# Fitting an antibody to the RCK domain of TrkA

Let's begin with a methionine. It sits on a helix in the middle of our site, where side chains from both the heavy and light chains of an antibody Fv meet around it. It belongs to our target, the RCK N-terminal domain of the potassium uptake protein TrkA from Halomonas elongata. Every structure and outcome here is a model's prediction, and none comes from an experiment.

The target sequence: FRRVVIVGGGNIGERLAEHLEHSHQVKIVEHNLERCTQLSERLDRTVVLHGSATSKRLLEEENIEDCDIFCALTNDDEVNIMSSMLAKRMGAKKVLTLINNAAYVDLVQGGEIDIAI

The starting design: VH: QVQLVQSGAEVKKPGASVKVSCKASGYTFTDYSINWVRQATGQGLEWMGWMLPNSGFIGYAQKFQGRVTMTRNTSISTAYMELSSLRSEDTAVYYCARIPLFPYKGVSDSAYVWGQGTTVTVSS VL: QSVLTQPPSVSAAPGQKVTISCSGSSSNIGDFDVYWYQQLPGTAPKLLIYSNSNRASGIPDRFSGSKSGTSATLGITGLQTGDEADYYCGTLDISEDFTVVFGGGTKLTVL

The two are predicted to dock like this:
């Protein structure tokens, strides 16, 4: 079985958690408290964490080094890139990063970060 | 063209708070982060934190955690930095700045913009 | 909370060349692009170099930047008295949370 951490509780993050939460250990990190409340009410097994995914302390507390898949899926490319770099340095096995602005694609290619659409 | 214009000088007593504003023009305010940097007289540049105006996402420097609050009003393209529990060592010039966090191929020097600075003096 | 190390001061005669070093680590200069600022007394910092070696608009080609490993260098040739200023390097750091870090600054004196 696999441990999955999702950054961003928007529509993409919520839908991914819905698909995975019964077969995987899923956590969502969401910085907006009102959104965290909605996610906790809508999702069944997913652990919803209120906090910053660019916080090394939060990621350490959640044992990101044991994470099999880390998905950065916010609507903010810079948050997605920052959280992905942190997670990879901390030992996440696979990192998927949503890039909305194509200008950032070359920045992340060639590194250990995968790119999601 | 691209400009960051800051509020005027402030004189404060120890224990008070100060709120500095930073109005952006000439670009889409929500597309770029805003950094706050201060500089005491004769000292170097000290980064205080960044804020992403679109999401409201914030990263504070650890030294200022608990005393600094960064906010924005996107309808008027303005960022704010509030520093509380002021001490004499907080006397400095406070800058807002656009500093691209991850410069991509094709980024130009126009992406790097500094406000004119706001002098904050903390004296009894 | 990492600090980039710059010499506190450098000096040279008009027409000569100086270099200003900026020493960091794998968590900052090693991973991220370096920029350089010039600061004249009483003014905001002015961008000289971005993306390690690209000159900002209006900066003469006697200013140059480079990066190797965990160190960066600003080079200034043909020194003029108007070059007397403080010079700062800057970049990102990920040793803890993501932060922006600056060097301590280098005062250039043209003698």
């Amino acid at each position: 079985f696999r441990r999955v951490v999702i950054v961003g509780g928007g529509n993409i993050g919520e839908r991914l958690a819905e698909h995975l939460e019964h077969s995987h250990q899923v956590k969502i990190v969401e910085h907006n408290l009102e959104r965290c409340t909605q996610l906790s009410e809508r999702l069944d097994r997913t652990v919803v964490l209120h906090g910053s995914a660019t916080s090394k302390r939060l990621l350490e507390e959640e044992n990101i080094e044991d994470c099999d898949i880390f998905c950065a899926l916010t609507n903010d490319d810079e948050v997605n890139i920052m959280s992905s770099m942190l997670a990879k340095r901390m030992g996440a096995k696979k990192v998927l990063t949503l890039i909305n602005n194509a200008a950032y694609v070359d920045l992340v290619q060639g590194g250990e970060i995968d790119i999601a659409i | 063209q691209v400009q960051l214009v800051q509020s005027g000088a402030e004189v404060k007593k120890p224990g008070a708070s100060v709120k500095v504003s930073c109005k952006a023009s000439g670009y889409t305010f929500t597309d770029y982060s805003i950094n706050w940097v201060r500089q005491a007289t004769g000292q170097g540049l000290e980064w205080m934190g960044w804020m992403l105006p679109n999401s409201g996402f914030i990263g504070y420097a650890q030294k200022f955690q608990g005393r600094v609050t960064m906010t924005r009003n996107t309808s008027i393209s303005t960022a704010y930095m509030e520093l509380s529990s002021l001490r004499s060592e907080d006397t400095a010039v406070y800058y807002c700045a656009r500093i691209p966090l991850f410069p991509y191929k094709g980024v130009s020097d126009s992406a790097y913009v500094w406000g004119q600075g706001t002098t904050v003096t903390v004296s009894s | 909370q990492s600090v980039l190390t710059q010499p506190p001061s450098v000096s040279a005669a008009p027409g000569q060349k100086v270099t200003i070093s900026c020493s960091g680590s794998s968590s900052n200069i090693g991973d991220f692009d370096v920029y350089w600022y010039q600061q004249l007394p009483g003014t905001a910092p002015k961008l000289l170099i971005y993306s390690n070696s690209n000159r900002a608009s209006g900066i003469p080609d006697r200013f140059s930047g480079s990066k190797s490993g965990t160190s960066a260098t600003l080079g200034i040739t043909g020194l003029q008295t108007g070059d007397e200023a403080d010079y700062y390097c800057g970049t990102l750091d990920i040793s803890e949370d993501f932060t922006v870090v600056f060097g301590g600054g280098t005062k250039l004196t043209v003698l």

Numbering runs sequentially along each chain, which makes our methionine target Met82. Antibody residues are labelled heavy or light. We compare each variant with the working design, the best one up to that point.

## 1. Heavy Phe57 to Asp

Changing heavy Phe57 to Asp leaves computed binding about level, so we keep Phe. The ring, in CDR-H2, lies against target His31, Ser52, Thr54 and Val79, which Asp hardly reaches. New contacts elsewhere, including a salt bridge from light Glu96 to target Lys56, may offset the loss.

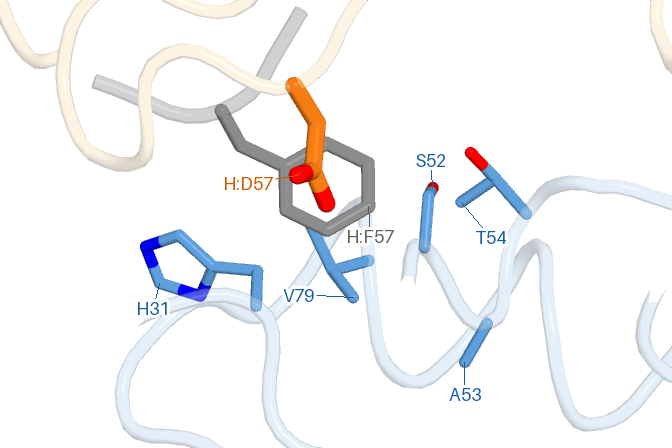
Heavy Phe57 to Asp, with the old side chain gray, the new one orange, and target residues including His31, Thr54 and Val79 blue. In every panel, a dashed line is a polar contact in that particular model; some don't hold up in repeat predictions, and the text doesn't count them.

## 2. Light Asp31 to Thr

With light Asp31 to Thr, computed binding goes up slightly, and this becomes the working design. The CDR-L1 aspartate forms a salt bridge with target Arg89, whereas threonine only grazes target Met85. The contacts don't explain the gain, though exposed salt bridges often contribute little.

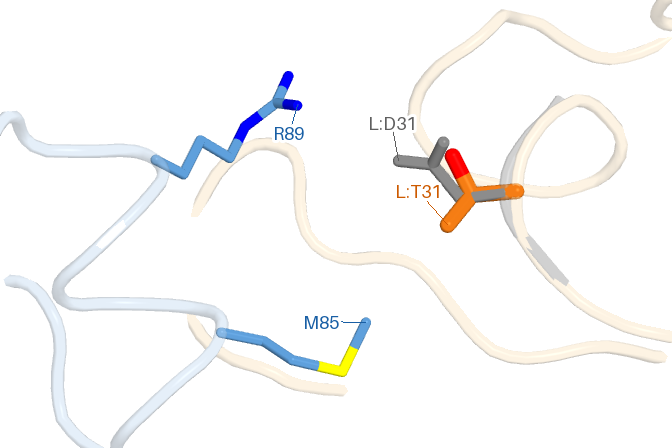
Light Asp31 to Thr, beside target Met85 and Arg89.

## 3. Heavy Tyr104 to Phe

Take heavy Tyr104 to Phe, and computed binding goes down, so Tyr stays. This CDR-H3 tyrosine rests on target Ala103 and Tyr104, but without its hydroxyl the ring holds only the alanine. A polar tip may help seat the side chain here.

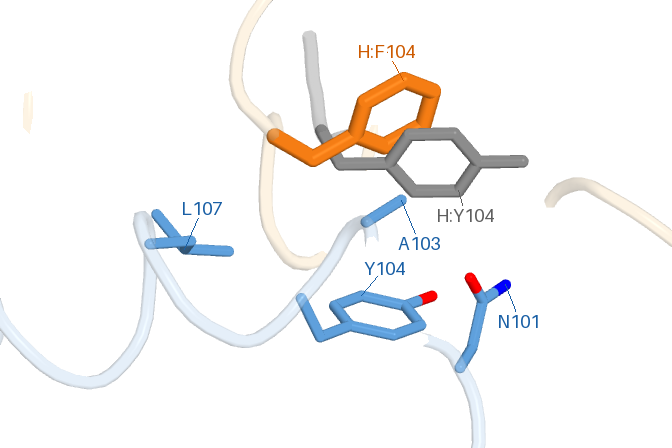
Heavy Tyr104 to Phe, near target Ala103 and Tyr104.

## 4. Heavy Tyr104 to Arg

Heavy Tyr104 to Arg nudges computed binding up, and we carry it forward. Arginine keeps the contact with target Tyr104, while its neighbour, heavy Lys105, settles against target Ala103 with a hydrogen bond between backbones. Heavy Pro103 also reaches target Leu107. The small benefit may come from how the whole loop sits.

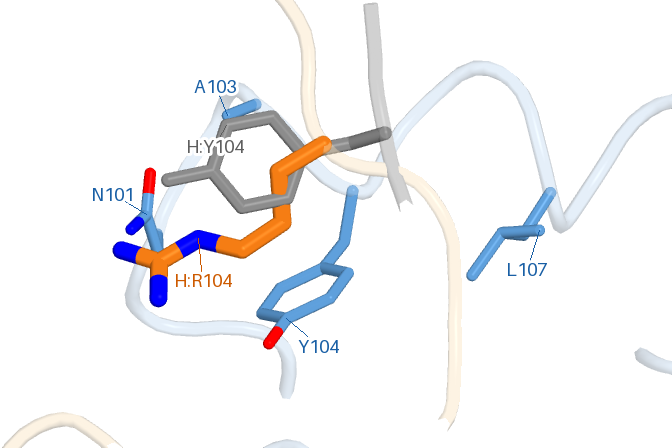
Heavy Tyr104 to Arg, with target Ala103, Tyr104 and Leu107.

## 5. Heavy Trp50 to Ile, light Ser27 to Ile, light Ile94 to Gln

This variant combines heavy Trp50 to Ile, light Ser27 to Ile and light Ile94 to Gln. Computed binding falls, and we keep none of them. Heavy position 50 lets go of target Met82, and light 27 loses a faint contact with target Arg89. Light Gln94 holds that arginine but gives up target Met85 and Leu86. Lost hydrophobic packing is a likely cause, though we can't single out one mutation.

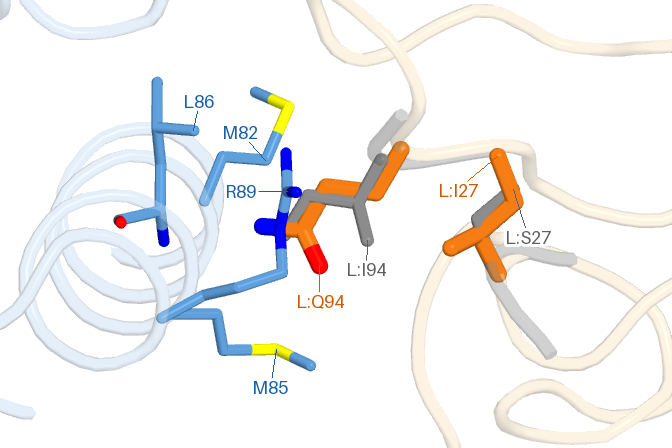
Light Ile94 to Gln and light Ser27 to Ile, with target Met85, Leu86 and Arg89.

## 6. Heavy Phe57 to Gly

Mutating heavy Phe57 to Gly lowers computed binding, so Phe remains. All that survives of the ring's packing is a brush with target His31. Since Asp loses that packing without a penalty, glycine's flexibility or its complete lack of a side chain may be the problem.

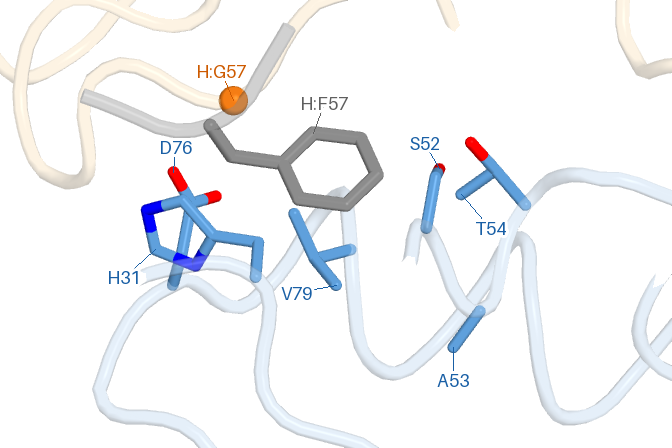
Heavy Phe57 to Gly, facing target His31, Ser52, Thr54 and Val79.

## 7. Heavy Gly56 to Asn

Next door, heavy Gly56 to Asn makes little difference to computed binding and is left behind. Both residues merely skim target His31, so the added amide seems to find no partner.

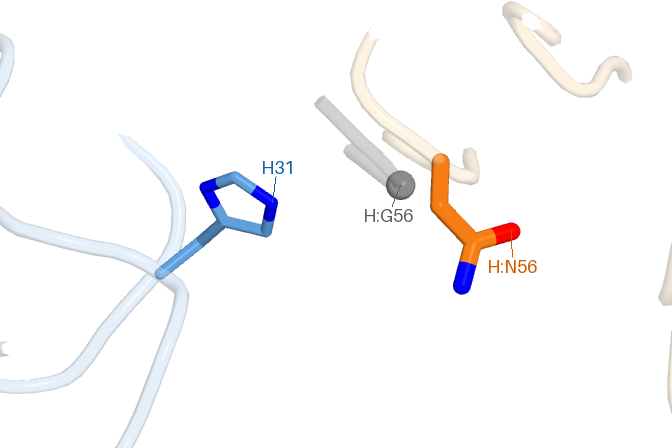
Heavy Gly56 to Asn, next to target His31.

## 8. Light Glu96 to Asp

When we shorten light Glu96 to Asp, computed binding holds steady, and Glu stays. In this CDR-L3 position, both acids make only glancing contact with target Lys56 and Leu86, and the charge is unchanged.

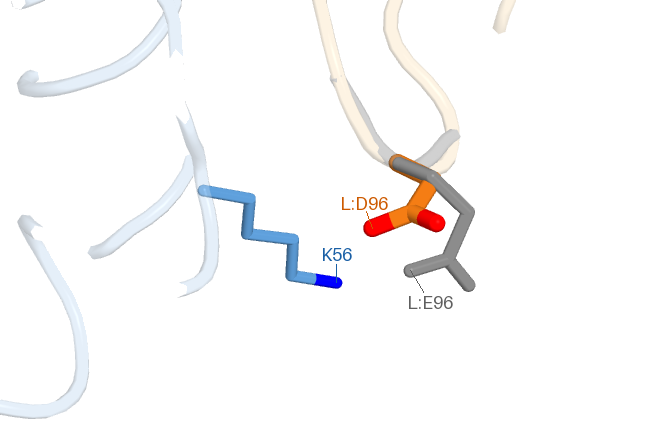
Light Glu96 to Asp, near target Lys56.

## 9. Heavy Phe57 to Tyr, heavy Ile58 to Thr, light Ile94 to Met

Now combine heavy Phe57 to Tyr, heavy Ile58 to Thr and light Ile94 to Met. Computed binding goes up sharply, and all three enter the working design.

Heavy Tyr57 covers the same patch as Phe, bringing a hydroxyl to a partly polar surface, while heavy Thr58 remains peripheral. Light Met94 still lies along target Met85, Leu86 and Arg89, though without the backbone hydrogen bond to that arginine. Meanwhile, heavy Trp50, Leu52 and Ser55 gain packing against target Thr54, Glu78 and Asp76, respectively. CDR-H2 may fit more closely overall, but no single mutation can take the credit.

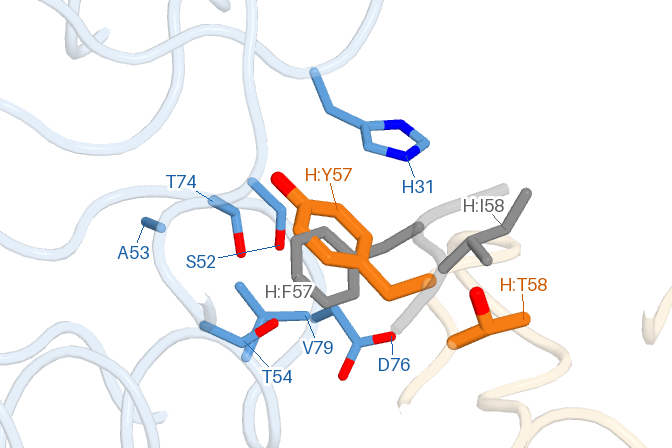
Heavy Phe57 to Tyr and heavy Ile58 to Thr, with target His31, Ser52, Thr54 and Val79.

## 10. Heavy Leu52 to His

Heavy Leu52 to His sends computed binding down, and we retain Leu. Leucine leans on target Glu78, while histidine meets target Asp76, Val79 and Met82. However, heavy Ser55 loses its backbone hydrogen bond to target Asp76, and heavy Trp50 leaves target Thr54. Histidine may gain its contacts at its neighbours' expense.

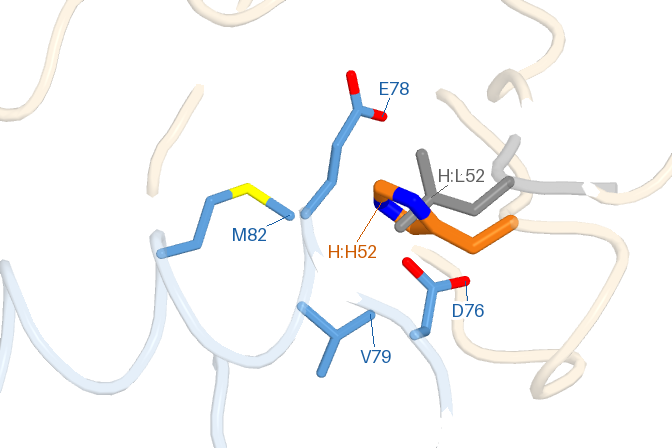
Heavy Leu52 to His, among target Asp76, Glu78, Val79 and Met82.

## 11. Heavy Arg104 to Tyr, heavy Lys105 to Arg, light Glu96 to Gly

Together, heavy Arg104 to Tyr, heavy Lys105 to Arg and light Glu96 to Gly reduce computed binding, so we set them aside. Heavy Arg105 adds a salt bridge to target Asp106 and a hydrogen bond to the backbone of target Ala102. But in the current working design, heavy Arg104 hydrogen-bonds to target Tyr104 and light Glu96 pairs with target Lys56, and both links disappear. The losses may outweigh the gains.

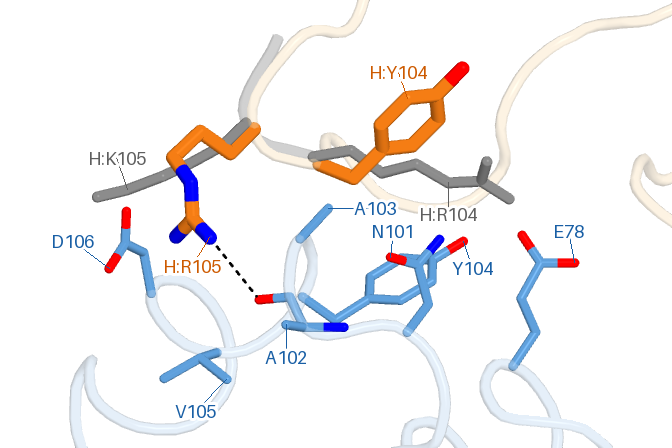
Heavy Lys105 to Arg and heavy Arg104 to Tyr, with target Ala102, Ala103, Tyr104 and Asp106.

## 12. Heavy Arg104 to Tyr

On its own, heavy Arg104 to Tyr leaves computed binding essentially unchanged, and Arg stays. Tyrosine keeps target Ala103 but loses target Tyr104. Arginine's earlier edge therefore seems to depend on context, and the previous variant's drop probably involves its other mutations.

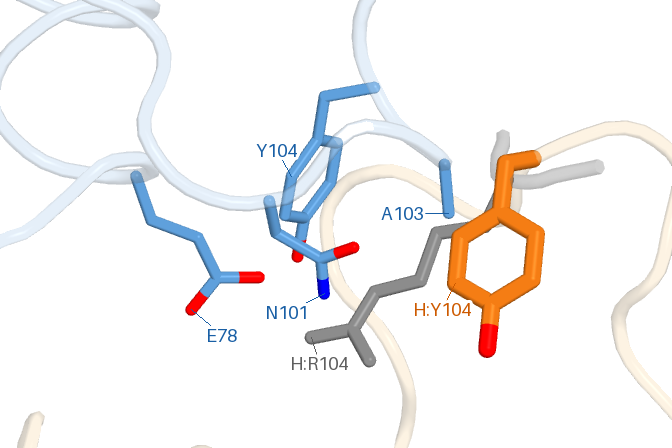
Heavy Arg104 to Tyr, beside target Ala103 and Tyr104.

## 13. Heavy Asn54 to Ser, heavy Ser55 to Arg, light Phe98 to Leu

With heavy Asn54 to Ser, heavy Ser55 to Arg and light Phe98 to Leu, computed binding drops, and the working design stands. CDR-H2 trades hydrogen bonds to target Asn75 and Asp76 for a salt bridge to target Glu30. The smaller light Leu98 reaches target Met82 but no longer Met85 or Leu86. Either loss could matter.

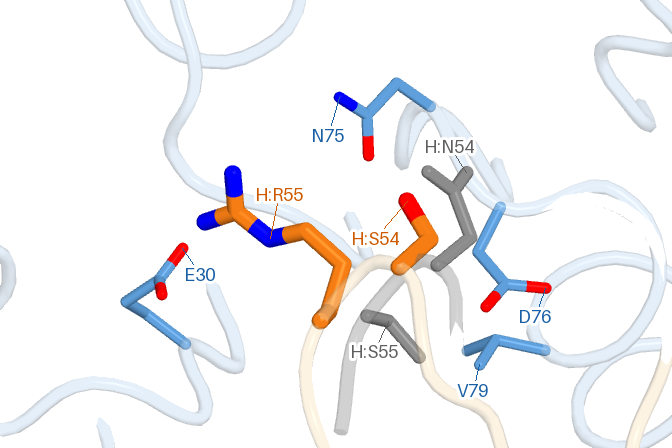
Heavy Ser55 to Arg and heavy Asn54 to Ser, with target Glu30, Asn75 and Asp76.

## 14. Heavy Trp50 to Tyr, heavy Leu101 to Arg, heavy Arg104 to Asp

Here we change heavy Trp50 to Tyr, heavy Leu101 to Arg and heavy Arg104 to Asp. Computed binding goes down steeply, and none is kept. Heavy Tyr50 hydrogen-bonds to target Thr54 where Trp packs, and heavy Arg101 turns a marginal contact with target Glu78 into a salt bridge. Heavy Asp104 loses the hydrogen bond to target Tyr104. Burying a charge beside target Met82, or bringing an acid near Glu78, may be costly, but we can't separate the effects.

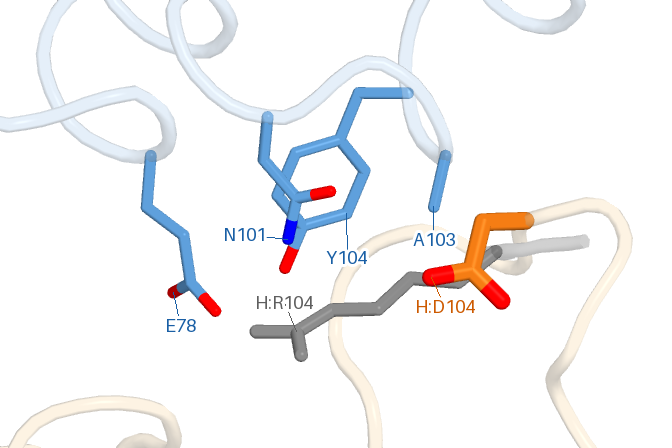
Heavy Arg104 to Asp, with target Glu78, Ala103 and Tyr104.

## 15. Light Ser27 to Gln

After light Ser27 to Gln, computed binding hardly moves, so we stay with Ser. The longer side chain hydrogen-bonds to target Arg89, which serine scarcely reaches. Competition from water may leave that bond worth little.

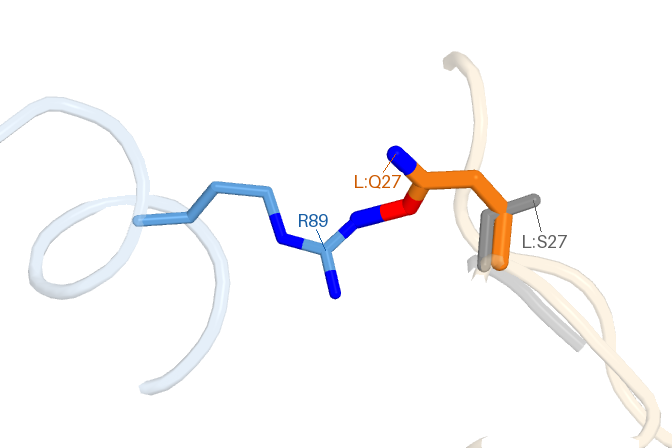
Light Ser27 to Gln, beside target Arg89.

## 16. Heavy Arg104 to Leu

Switching heavy Arg104 to Leu brings computed binding down, and we keep Arg. Leucine still rests on target Ala103 and Tyr104, but its side chain cannot hydrogen-bond. As with Phe, the missing polar end is a plausible reason.

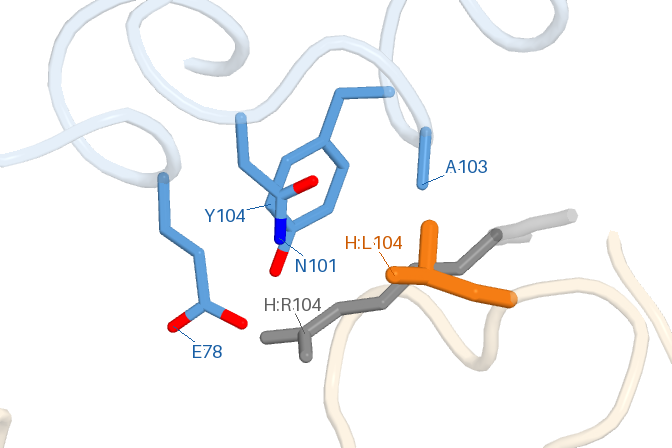
Heavy Arg104 to Leu, against target Ala103 and Tyr104.

## What this target wants

The best design is variant 9, with computed binding far above the start and a confidently predicted interface. It carries heavy Tyr57, Thr58 and Arg104, along with light Thr31 and Met94.

Its sequence: VH: QVQLVQSGAEVKKPGASVKVSCKASGYTFTDYSINWVRQATGQGLEWMGWMLPNSGYTGYAQKFQGRVTMTRNTSISTAYMELSSLRSEDTAVYYCARIPLFPRKGVSDSAYVWGQGTTVTVSS VL: QSVLTQPPSVSAAPGQKVTISCSGSSSNIGTFDVYWYQQLPGTAPKLLIYSNSNRASGIPDRFSGSKSGTSATLGITGLQTGDEADYYCGTLDMSEDFTVVFGGGTKLTVL

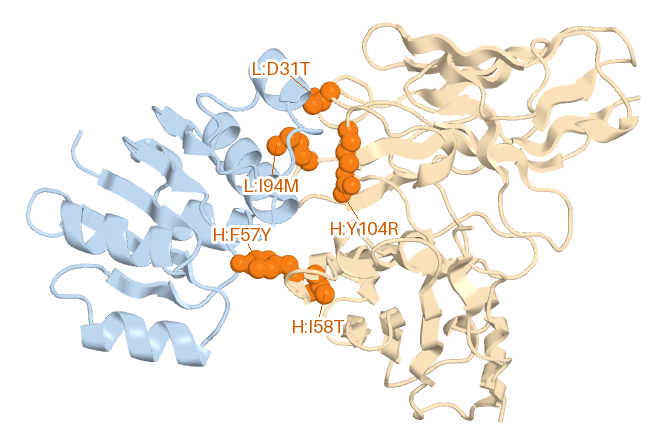
The whole final complex, with the target pale blue, the binder pale orange, and side chains that differ from the start as orange spheres.

So we return to our methionine. The predictions favor large hydrophobic side chains around target Met82, Met85 and Leu86, supplied by heavy Trp50 and Phe102 and light Phe32, Met94 and Phe98. That advice rests on contacts and combined mutations, since none of these positions is varied alone.

Around this core, they favor polar partners. Heavy Asn54 and Ser55 meet target Asn75 and Asp76, and light Ser95, Glu96 and Asp97 hold target Lys56. Heavy 104 does best with a large, polar-tipped residue, Arg or Tyr. Heavy 57 is Tyr in the best combination, although an earlier design tolerates Asp there.

The predictions argue against Phe or Leu at heavy 104, Gly at heavy 57 and His at heavy 52. More tentatively, they discourage shrinking the core side chains or putting charge among them. They favor preserving the core and its surrounding hydrogen bonds over adding an isolated salt bridge at the edge.